# Fitting a helical minibinder to a DUF6884 protein

The starting design is a 64-residue minibinder that lays two helices across strands and loops of its target, a DUF6884 domain-containing protein from unclassified Theionarchaea. Every structure and binding outcome here comes from prediction, and nothing has been measured.

Target sequence, possibly one domain of the protein: MVKDMSQYLLIIGCSQKKDPSQTLMKALNRYNGVNFKVIKKFKRERKLPENLDIVIISAKYGFLKLDEYIDDYDLRMTKKRAQELHPAILNELEELISNNTYKEIFINLGKDYLPAIEGFEKYVTCPVLYAQGRIGEKLRDMKKWIIRISLFSENQKTLTDLVLQNSG

Starting binder: NEAEEQAKAEEEKDIALARRVQRFLDKQVEAGIITEAQAEAILQPLLEIIKRRKRERERRLAQQ

Predicted starting complex, target first:
Amino acid sequence: MVKDMSQYLLIIGCSQKKDPSQTLMKALNRYNGVNFKVIKKFKRERKLPENLDIVIISAKYGFLKLDEYIDDYDLRMTKKRAQELHPAILNELEELISNNTYKEIFINLGKDYLPAIEGFEKYVTCPVLYAQGRIGEKLRDMKKWIIRISLFSENQKTLTDLVLQNSG
Amino acid sequence: NEAEEQAKAEEEKDIALARRVQRFLDKQVEAGIITEAQAEAILQPLLEIIKRRKRERERRLAQQ
């Protein structure tokens, strides 16, 4: 049932700004950059779609899910580091994409992160959208996309409910 | 120095273990074998052990 609910994928980069706690924390709570503040707000307000998968590209850990526990660290993403992480991240993206039928994928990554996912589109059969412009414009594009897929998710859930009523 | 390198290696192993355990538990939740609450209850004691081990390593290095 979880795979039937995961229809959208968001890929975001980590942030330099982090909670300095000396204990392991979920990645979503560790990172304090603007993208994570937006996602935390959607989650607090119960506006984050349940059929949305979110993947973080981490300079230290590579491929991360929001709920993975990570330490504080001080390692800035660079194109060289992204290239070092690329084989492992690509393997994880291939597995994720092959196990899900995504309707749309949204990429919100800075230029230094892009080498980490280079070539992943060969595993994809749906539209892939890239946030454009400077950080504020990318943030606005991401917010709009999340709102849009929330509306699609509500419509899809209603149709599923109708199908289940009619089949039984 | 060697003591700092050993402490870093131990911490990296602890974090890697936590990630492996969490990913295993996530698959059990996906399969419906356990609930998310059960997975968290299994994971939290491991995270507490790792936290204590980190504090102990920091105390040893402070005595260097």
């Amino acid at each position: 049932m979880v795979k039937d609910m995961s229809q959208y994928l968001l890929i975001i980069g980590c942030s330099q700004k982090k909670d300095p706690s000396q204990t392991l924390m979920k990645a979503l709570n560790r990172y304090n950059g603007v993208n994570f503040k937006v996602i935390k707000k959607f989650k607090r307000e119960r506006k984050l779609p349940e059929n949305l998968d979110i993947v973080i590209i981490s300079a230290k850990y590579g491929f991360l899910k929001l709920d993975e526990y990570i330490d504080d660290y001080d390692l800035r993403m660079t194109k060289k580091r992204a290239q070092e992480l690329h084989p492992a991240i690509l393997n994880e993206l291939e597995e994720l994409i092959s196990n899900n039928t995504y309707k749309e994928i949204f990429i919100n990554l800075g230029k230094d992160y892009l080498p980490a996912i280079e070539g992943f589109e060969k595993y994809v059969t749906c539209p892939v959208l890239y946030a454009q412009g400077r950080i504020g414009e990318k943030l606005r594009d991401m917010k709009k996309w999340i709102i849009r897929i929330s509306l699609f998710s509500e419509n899809q859930k209603t149709l599923t409910d109708l199908v289940l009523q009619n089949s039984g | 120095n060697e003591a700092e390198e050993q402490a870093k290696a131990e911490e990296e192993k602890d974090i890697a273990l936590a990630r492996r355990v969490q990913r295993f538990l996530d698959k059990q939740v996906e399969a419906g074998i356990i609930t998310e609450a059960q997975a968290e209850a299994i994971l939290q004691p491991l995270l507490e052990i790792i936290k204590r081990r980190k504090r102990e390593r920091e105390r040893r290095l402070a005595q260097q």

Helix 1 runs past target Tyr61, Asp67, Glu68 and Asp71, while helix 2 reaches target Thr23 and Leu24. Both meet at target Tyr69. Each mutant is compared with the reference, the best design so far, which is initially the starting binder.

## Around target Tyr69 and Tyr61

Binder Leu47, on helix 2, rests against target Tyr69. Is predicted binding worse or better with Leu47Arg?

Much worse. The mutant cannot be placed reliably on the target. Arginine probably fits poorly because it brings a long, charged side chain to a spot occupied by a compact hydrocarbon.

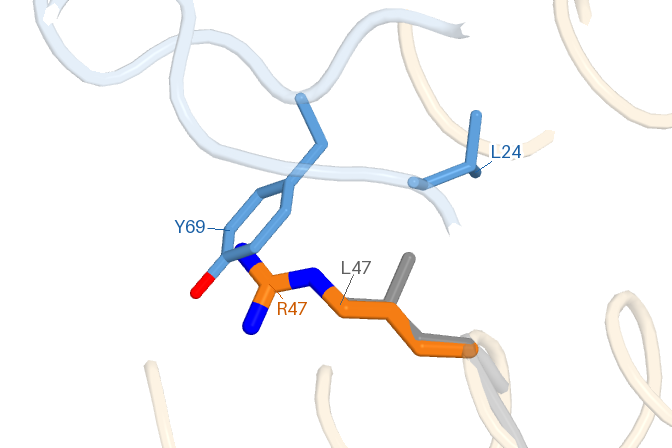
Leu47Arg overlaid on the reference pose near target Leu24 and Tyr69, with the old side chain gray, the new one orange and target residues blue. Dashes in these pictures mark polar contacts in a single prediction; the discussion ignores those that don't recur across predictions.

Binder Gln22, on helix 1, lies against target Tyr69 and hydrogen-bonds to the backbone of target Asp67 and Tyr69. Is modelled binding preserved, improved or reduced following Gln22Asn?

Reduced, and the binding position becomes uncertain. Asparagine keeps the amide but is one carbon shorter, so it may not reach the target backbone.

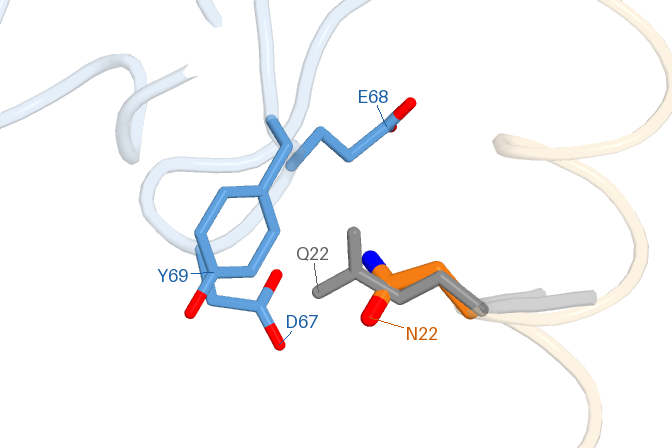
Gln22Asn beside target Asp67, Glu68 and Tyr69.

Binder Ile15, on helix 1, contacts target Tyr61 and Asp71. Is the Ile15Val mutant predicted to be the better binder?

Yes, and it becomes the reference. Valine keeps the Tyr61 contact and loses the one with Asp71. The smaller branched side chain may let the helix settle more comfortably, though the contacts alone do not explain the gain.

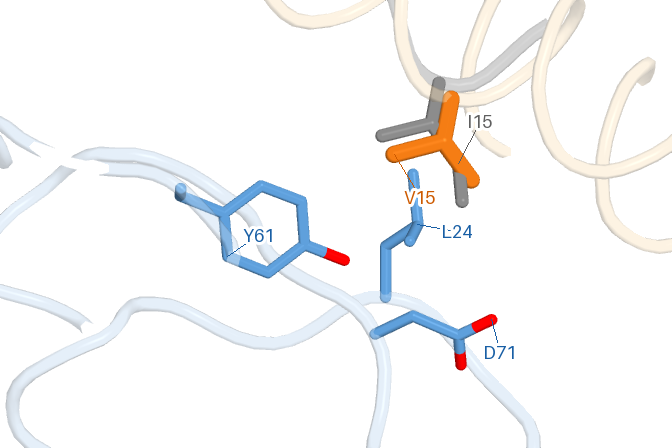
Ile15Val with target Leu24, Tyr61 and Asp71.

Binder Leu43, on helix 2, also leans on target Tyr69. Does Leu43His make the expected binding worse or better?

Far worse, with no dependable docking arrangement. A flat, polar imidazole is probably a poor substitute for leucine's nonpolar surface against the tyrosine.

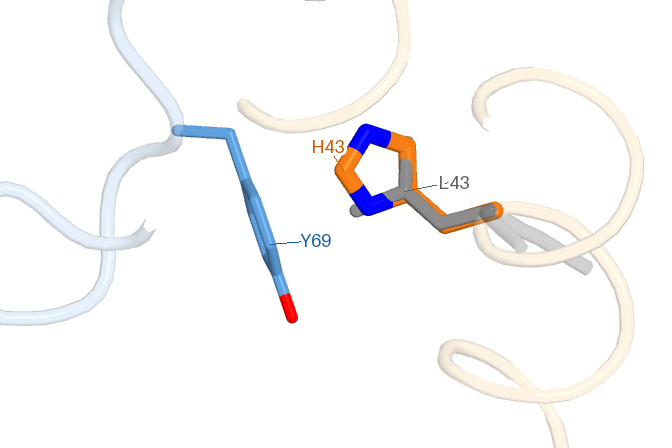
Leu43His next to target Tyr69.

Binder Glu40, on helix 2, forms a hydrogen bond with target Tyr69. Does Glu40Arg preserve, improve or reduce predicted binding?

It reduces it sharply, leaving the binder's placement in doubt. The replacement both reverses the charge and lengthens the side chain, and either could be responsible.

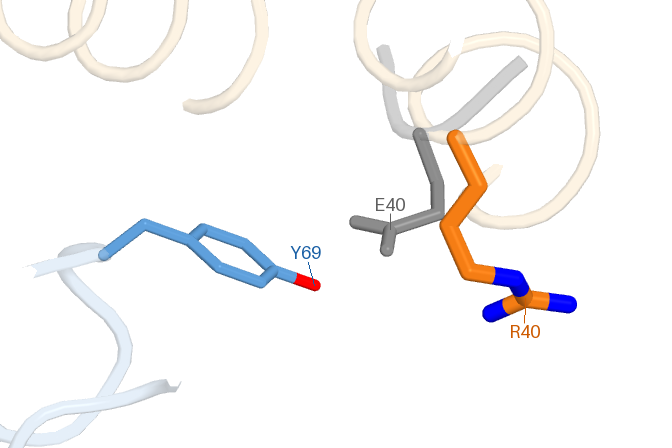
Glu40Arg next to target Tyr69.

## Helix 1 and the target's acidic loop

Binder Arg19 lies along target Tyr61 and forms a salt bridge with target Glu68. Is the Arg19Met mutant predicted to bind better?

No, it is predicted to bind worse. Methionine still touches Tyr61 but cannot make the salt bridge. Elsewhere, binder Arg23 comes to rest against Glu68, and binder Lys54 loses a hydrogen bond to the backbone of target Gln22. Methionine seems to imitate arginine's nonpolar stem without supplying its charged tip.

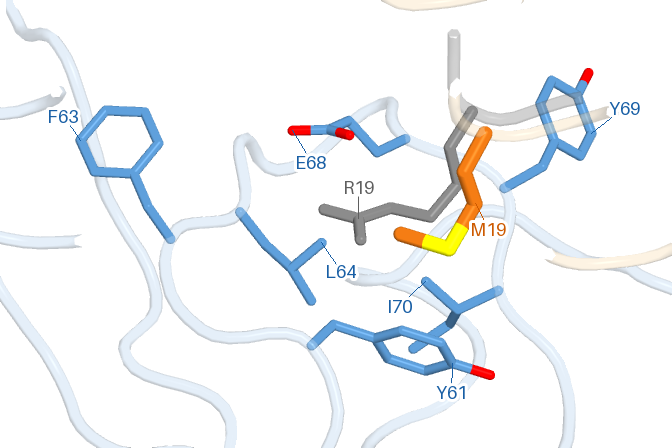
Arg19Met among target Tyr61, Phe63, Leu64, Glu68, Tyr69 and Ile70.

With the same Tyr61 and Glu68 contacts at stake, is computed binding worse or better with Arg19His?

Considerably worse, and no trustworthy pose emerges. Histidine is shorter and mostly uncharged at neutral pH, so it is unlikely to pair with Glu68 as arginine does.

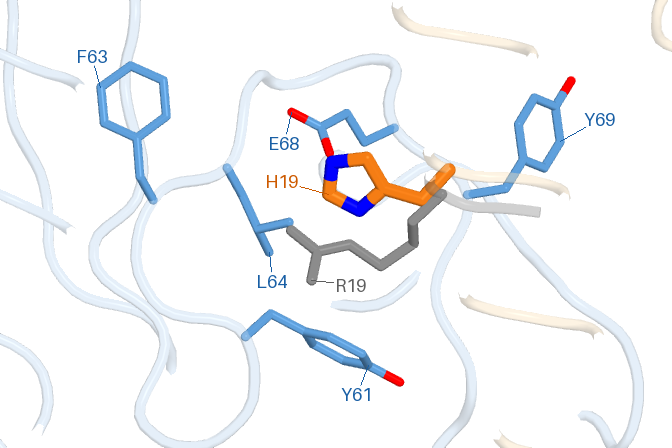
Arg19His among target Tyr61, Phe63, Leu64, Glu68 and Tyr69.

Binder Asp26, on helix 1, sits close to another negative charge, target Asp67. Is predicted binding preserved, improved or reduced following Asp26Lys?

Greatly improved, and this mutant, which keeps Val15, is the new reference. Lysine forms a salt bridge with Asp67, and turning repulsion into attraction is the likely reason for the gain.

Other contacts adjust. Binder Val15 trades target Tyr61 for Asp71, binder Arg19 gains a hydrogen bond to the target Tyr69 backbone, and binder Lys54 settles against target Thr23. Binder Arg23 loses its links to the target's Phe63 backbone and Glu92.

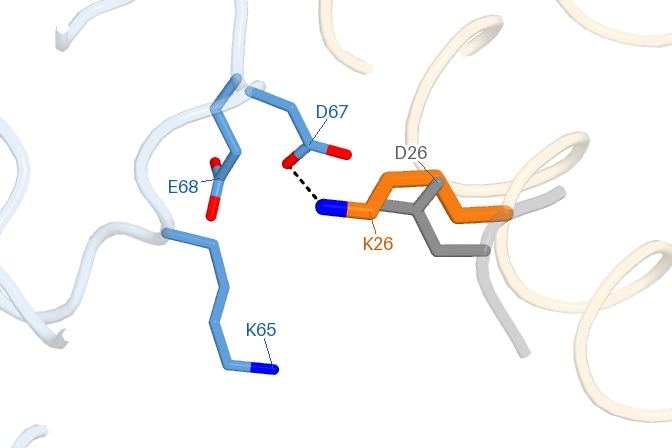
Asp26Lys beside target Lys65, Asp67 and Glu68.

## Helix 2, from target Thr23 to Tyr69

Binder Lys54 now rests against target Thr23. Is the Lys54Leu mutant predicted to be the stronger binder?

No, it is predicted to be much weaker, and its position on the target is unresolved. Nonpolar bulk alone appears insufficient here, as leucine has neither lysine's reach nor its charge.

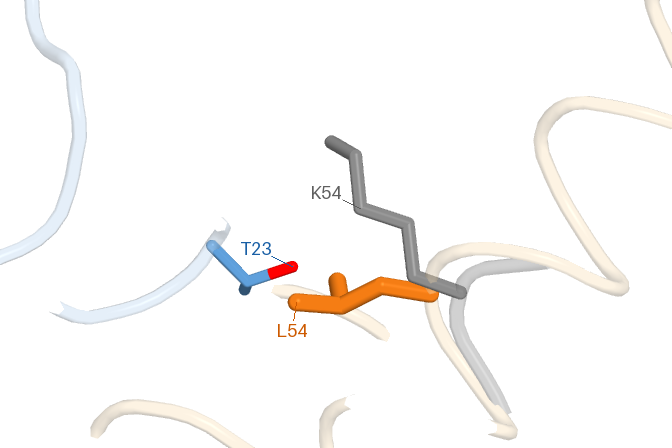
Lys54Leu overlaid on the reference pose near target Thr23.

Glutamine offers a polar alternative for that contact with target Thr23. Is modelled binding worse or better with Lys54Gln?

Much worse, again without a convincing placement. Lysine's positive charge may matter, since it pairs with target Asp71 in the starting design. The Thr23 contact alone does not account for so large a loss.

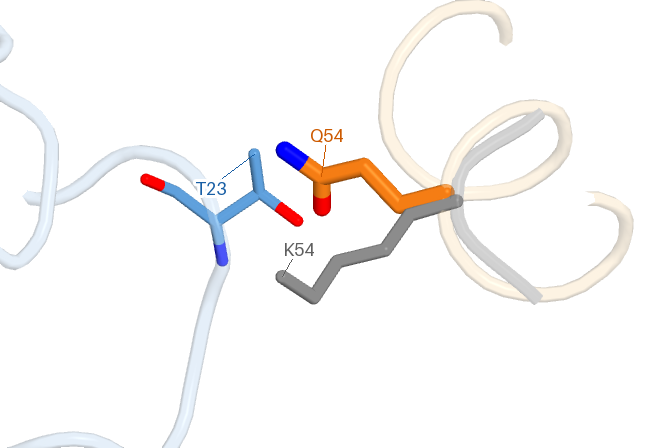
Lys54Gln overlaid on the reference pose near target Thr23.

In the current reference, binder Leu47 touches both Leu24 and Tyr69 of the target. Does Leu47Trp preserve, improve or reduce the expected binding?

It reduces it greatly. The binder shifts, and tryptophan contacts target Leu24 and Asp71 while leaving Tyr69. Binder Val15 and the backbone hydrogen bond made by binder Arg19 both move to target Tyr61, and binder Glu11 gains a salt bridge with target Lys60. Together with the arginine result, this suggests that position 47 has little room beyond a leucine.

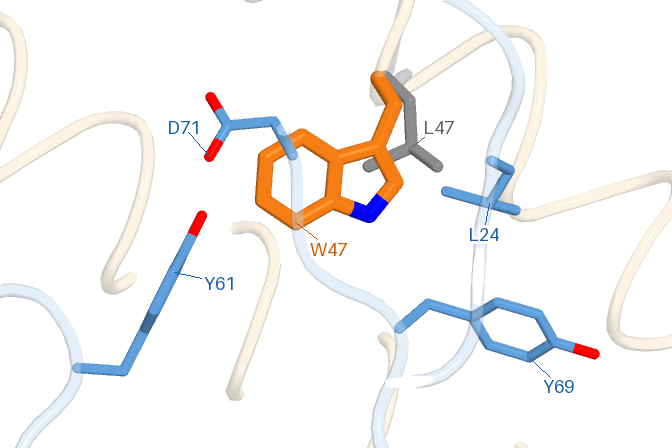
Leu47Trp with target Leu24, Tyr61, Tyr69 and Asp71, the old binder overlaid on the new pose.

Binder Glu40 still hydrogen-bonds to target Tyr69. Is the Glu40Lys mutant predicted to bind better?

No, far worse, and it finds no reliable seat on the target. Lysine and arginine have different tips but similar outcomes, which points toward their shared positive charge or their length.

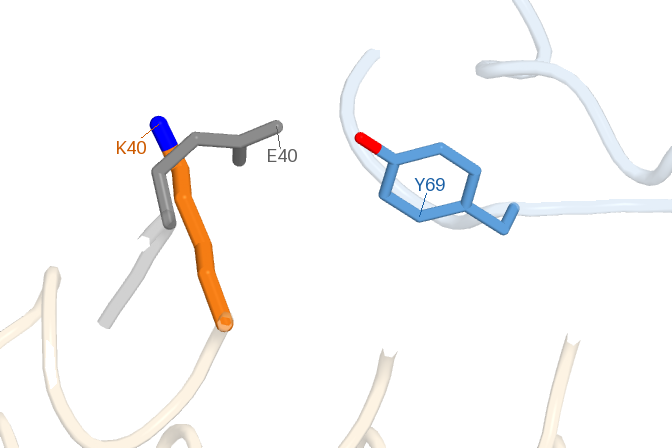
Glu40Lys next to target Tyr69.

## Polar contacts across both helices

Binder Arg19 now engages the target's Tyr61 side chain, Glu68 carboxylate and Tyr69 backbone. Is predicted binding worse or better with Arg19Pro?

Worse by a wide margin, with the pose left uncertain. Proline cannot reproduce arginine's polar contacts. It also lacks the backbone NH that a helix needs, so it may distort helix 1.

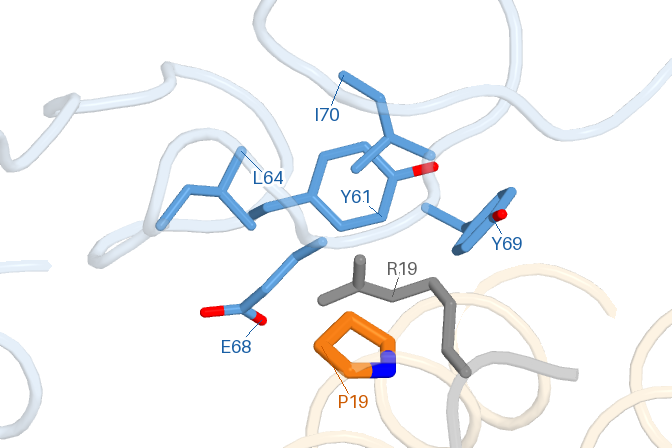
Arg19Pro among target Tyr61, Leu64, Glu68, Tyr69 and Ile70.

At binder Lys54, which touches target Thr23, is computed binding preserved, improved or reduced following Lys54Ser?

Strongly reduced. Serine makes no consistent contact with the target, and the binder moves. Its Val15 leaves target Leu24 and Asp71 for Tyr61, its Arg19 exchanges packing against Tyr61 for a hydrogen bond to that residue's backbone, and its Lys8 pairs with target Glu84. All three replacements at position 54 remove both length and positive charge, so their effects cannot be separated.

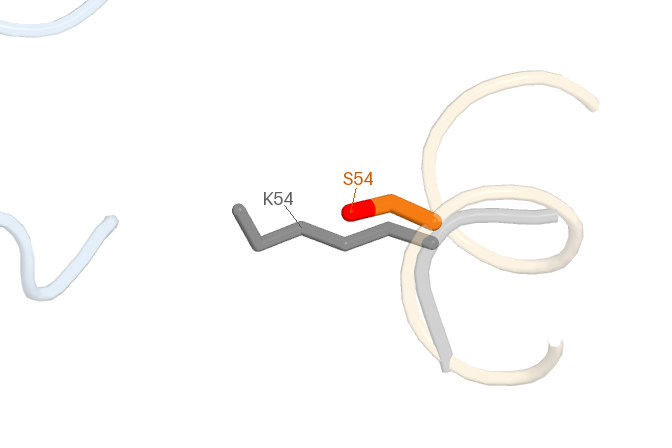
Lys54Ser with the old binder overlaid on the new pose, and no target residue near enough to draw.

Returning to binder Arg19 and its contacts with target Tyr61, Glu68 and Tyr69, is the Arg19Tyr mutant predicted to be the better binder?

No, it is predicted to be far worse. Tyrosine keeps only the Tyr61 contact. Binder Arg23 regains its salt bridge with target Glu92, but binder Val15, Gln22 and Lys54 each lose a contact. As with methionine, touching Tyr61 seems insufficient without arginine's charged, hydrogen-bonding end.

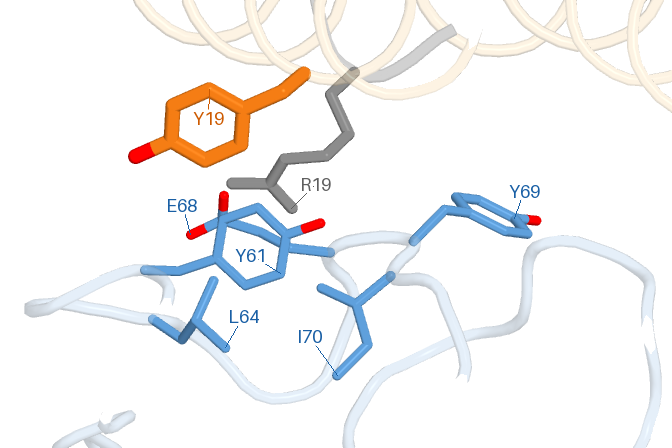
Arg19Tyr among target Tyr61, Leu64, Glu68, Tyr69 and Ile70.

Glu40Arg comes up again, this time in a reference carrying Lys26, where the glutamate still hydrogen-bonds to target Tyr69. Is modelled binding worse or better?

Much worse, and once more the binder cannot be positioned with confidence. The added salt bridge on helix 1 does not appear to make arginine tolerable here.

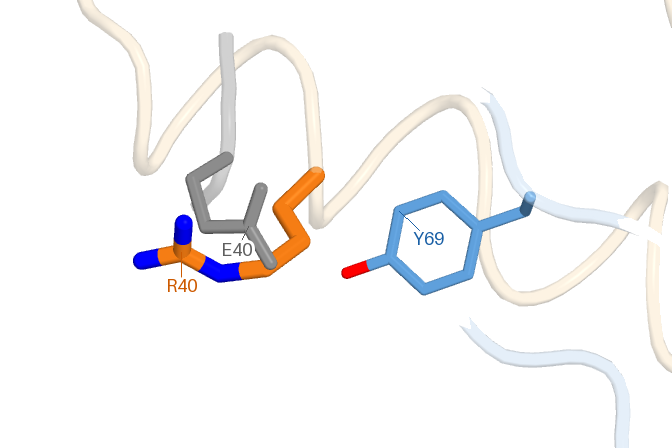
Glu40Arg in the Lys26 background, next to target Tyr69.

Aspartate shortens that same hydrogen-bonding side chain while keeping its charge. Is predicted binding preserved, improved or reduced following Glu40Asp?

Preserved, at about the same level, and the reference keeps Glu40. Aspartate has no lasting contact with the target, so the hydrogen bond to Tyr69 looks dispensable. The losses with arginine and lysine therefore more likely reflect their charge or length than the missing bond.

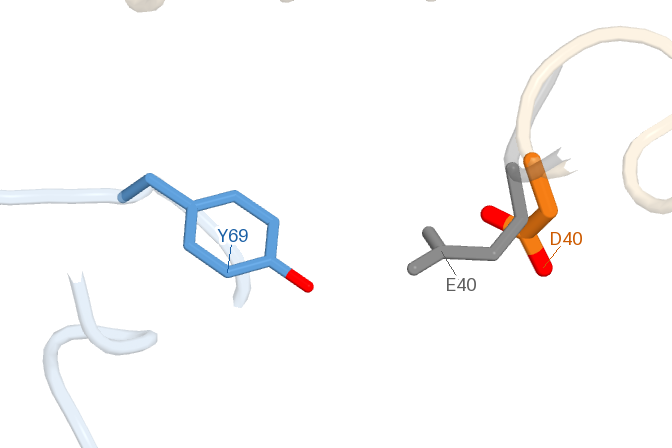
Glu40Asp near target Tyr69.

Binder Glu11, on helix 1, only grazes target Thr23 in the reference, and in the starting design it lies near the like-charged target Asp71. Is the Glu11His mutant predicted to be the better binder?

Yes, and it becomes the reference. Histidine hydrogen-bonds to Asp71, plausibly helping by offering a donor to a carboxylate that glutamate would repel. Binder Glu12 gains a salt bridge with target Lys60, and binder Arg23 recovers its links to the target's Phe63 backbone and Glu92. Binder Lys54 loses its Thr23 contact, which leaves its sensitivity to replacement all the harder to explain.

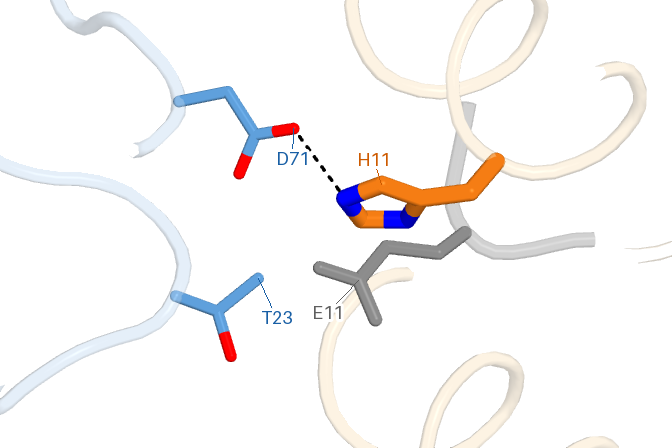
Glu11His with target Thr23 and Asp71.

## What the target asks of a binder

The best design carries Glu11His + Ile15Val + Asp26Lys. It is predicted to bind far better than the starting design, and its interface is modelled with confidence.

Final binder: NEAEEQAKAEHEKDVALARRVQRFLKKQVEAGIITEAQAEAILQPLLEIIKRRKRERERRLAQQ

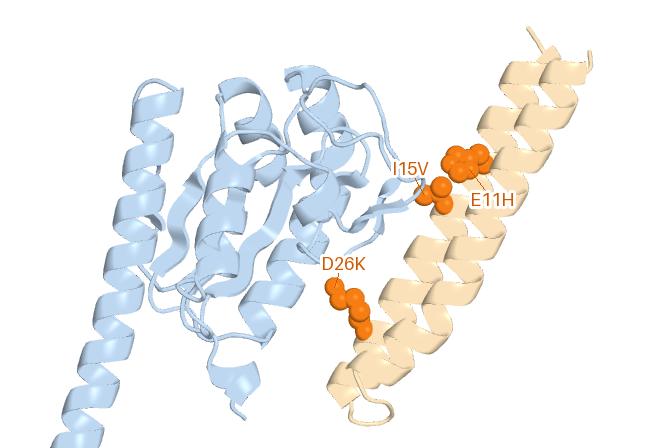
The final complex, with the target pale blue, the binder pale orange and the side chains that differ from the start as orange spheres.

On helix 1, the predictions favor positive charges and hydrogen-bond donors facing the target's acidic residues. Binder Lys26 pairs with target Asp67, despite the nearby target Lys65, and brings the largest predicted gain. Binder Arg19 pairs with target Glu68 and binder His11 bonds to target Asp71. Binder Gln22 appears to need its full length to reach the target backbone, while position 15 prefers valine to isoleucine.

On helix 2, they favor leucines at positions 43 and 47 against target Tyr69, either acidic residue at 40, and lysine at 54, although the final contacts do not show why that lysine matters. Binder Glu12, Arg23, Gln44 and Ile50 also touch the target, but their preferences are untested.

The predictions argue against acidic side chains facing target Asp67 or Asp71, long basic ones at binder position 40, histidine at 43 and larger side chains at 47. They also disfavor giving up the reach and positive charge of binder Arg19 or Lys54.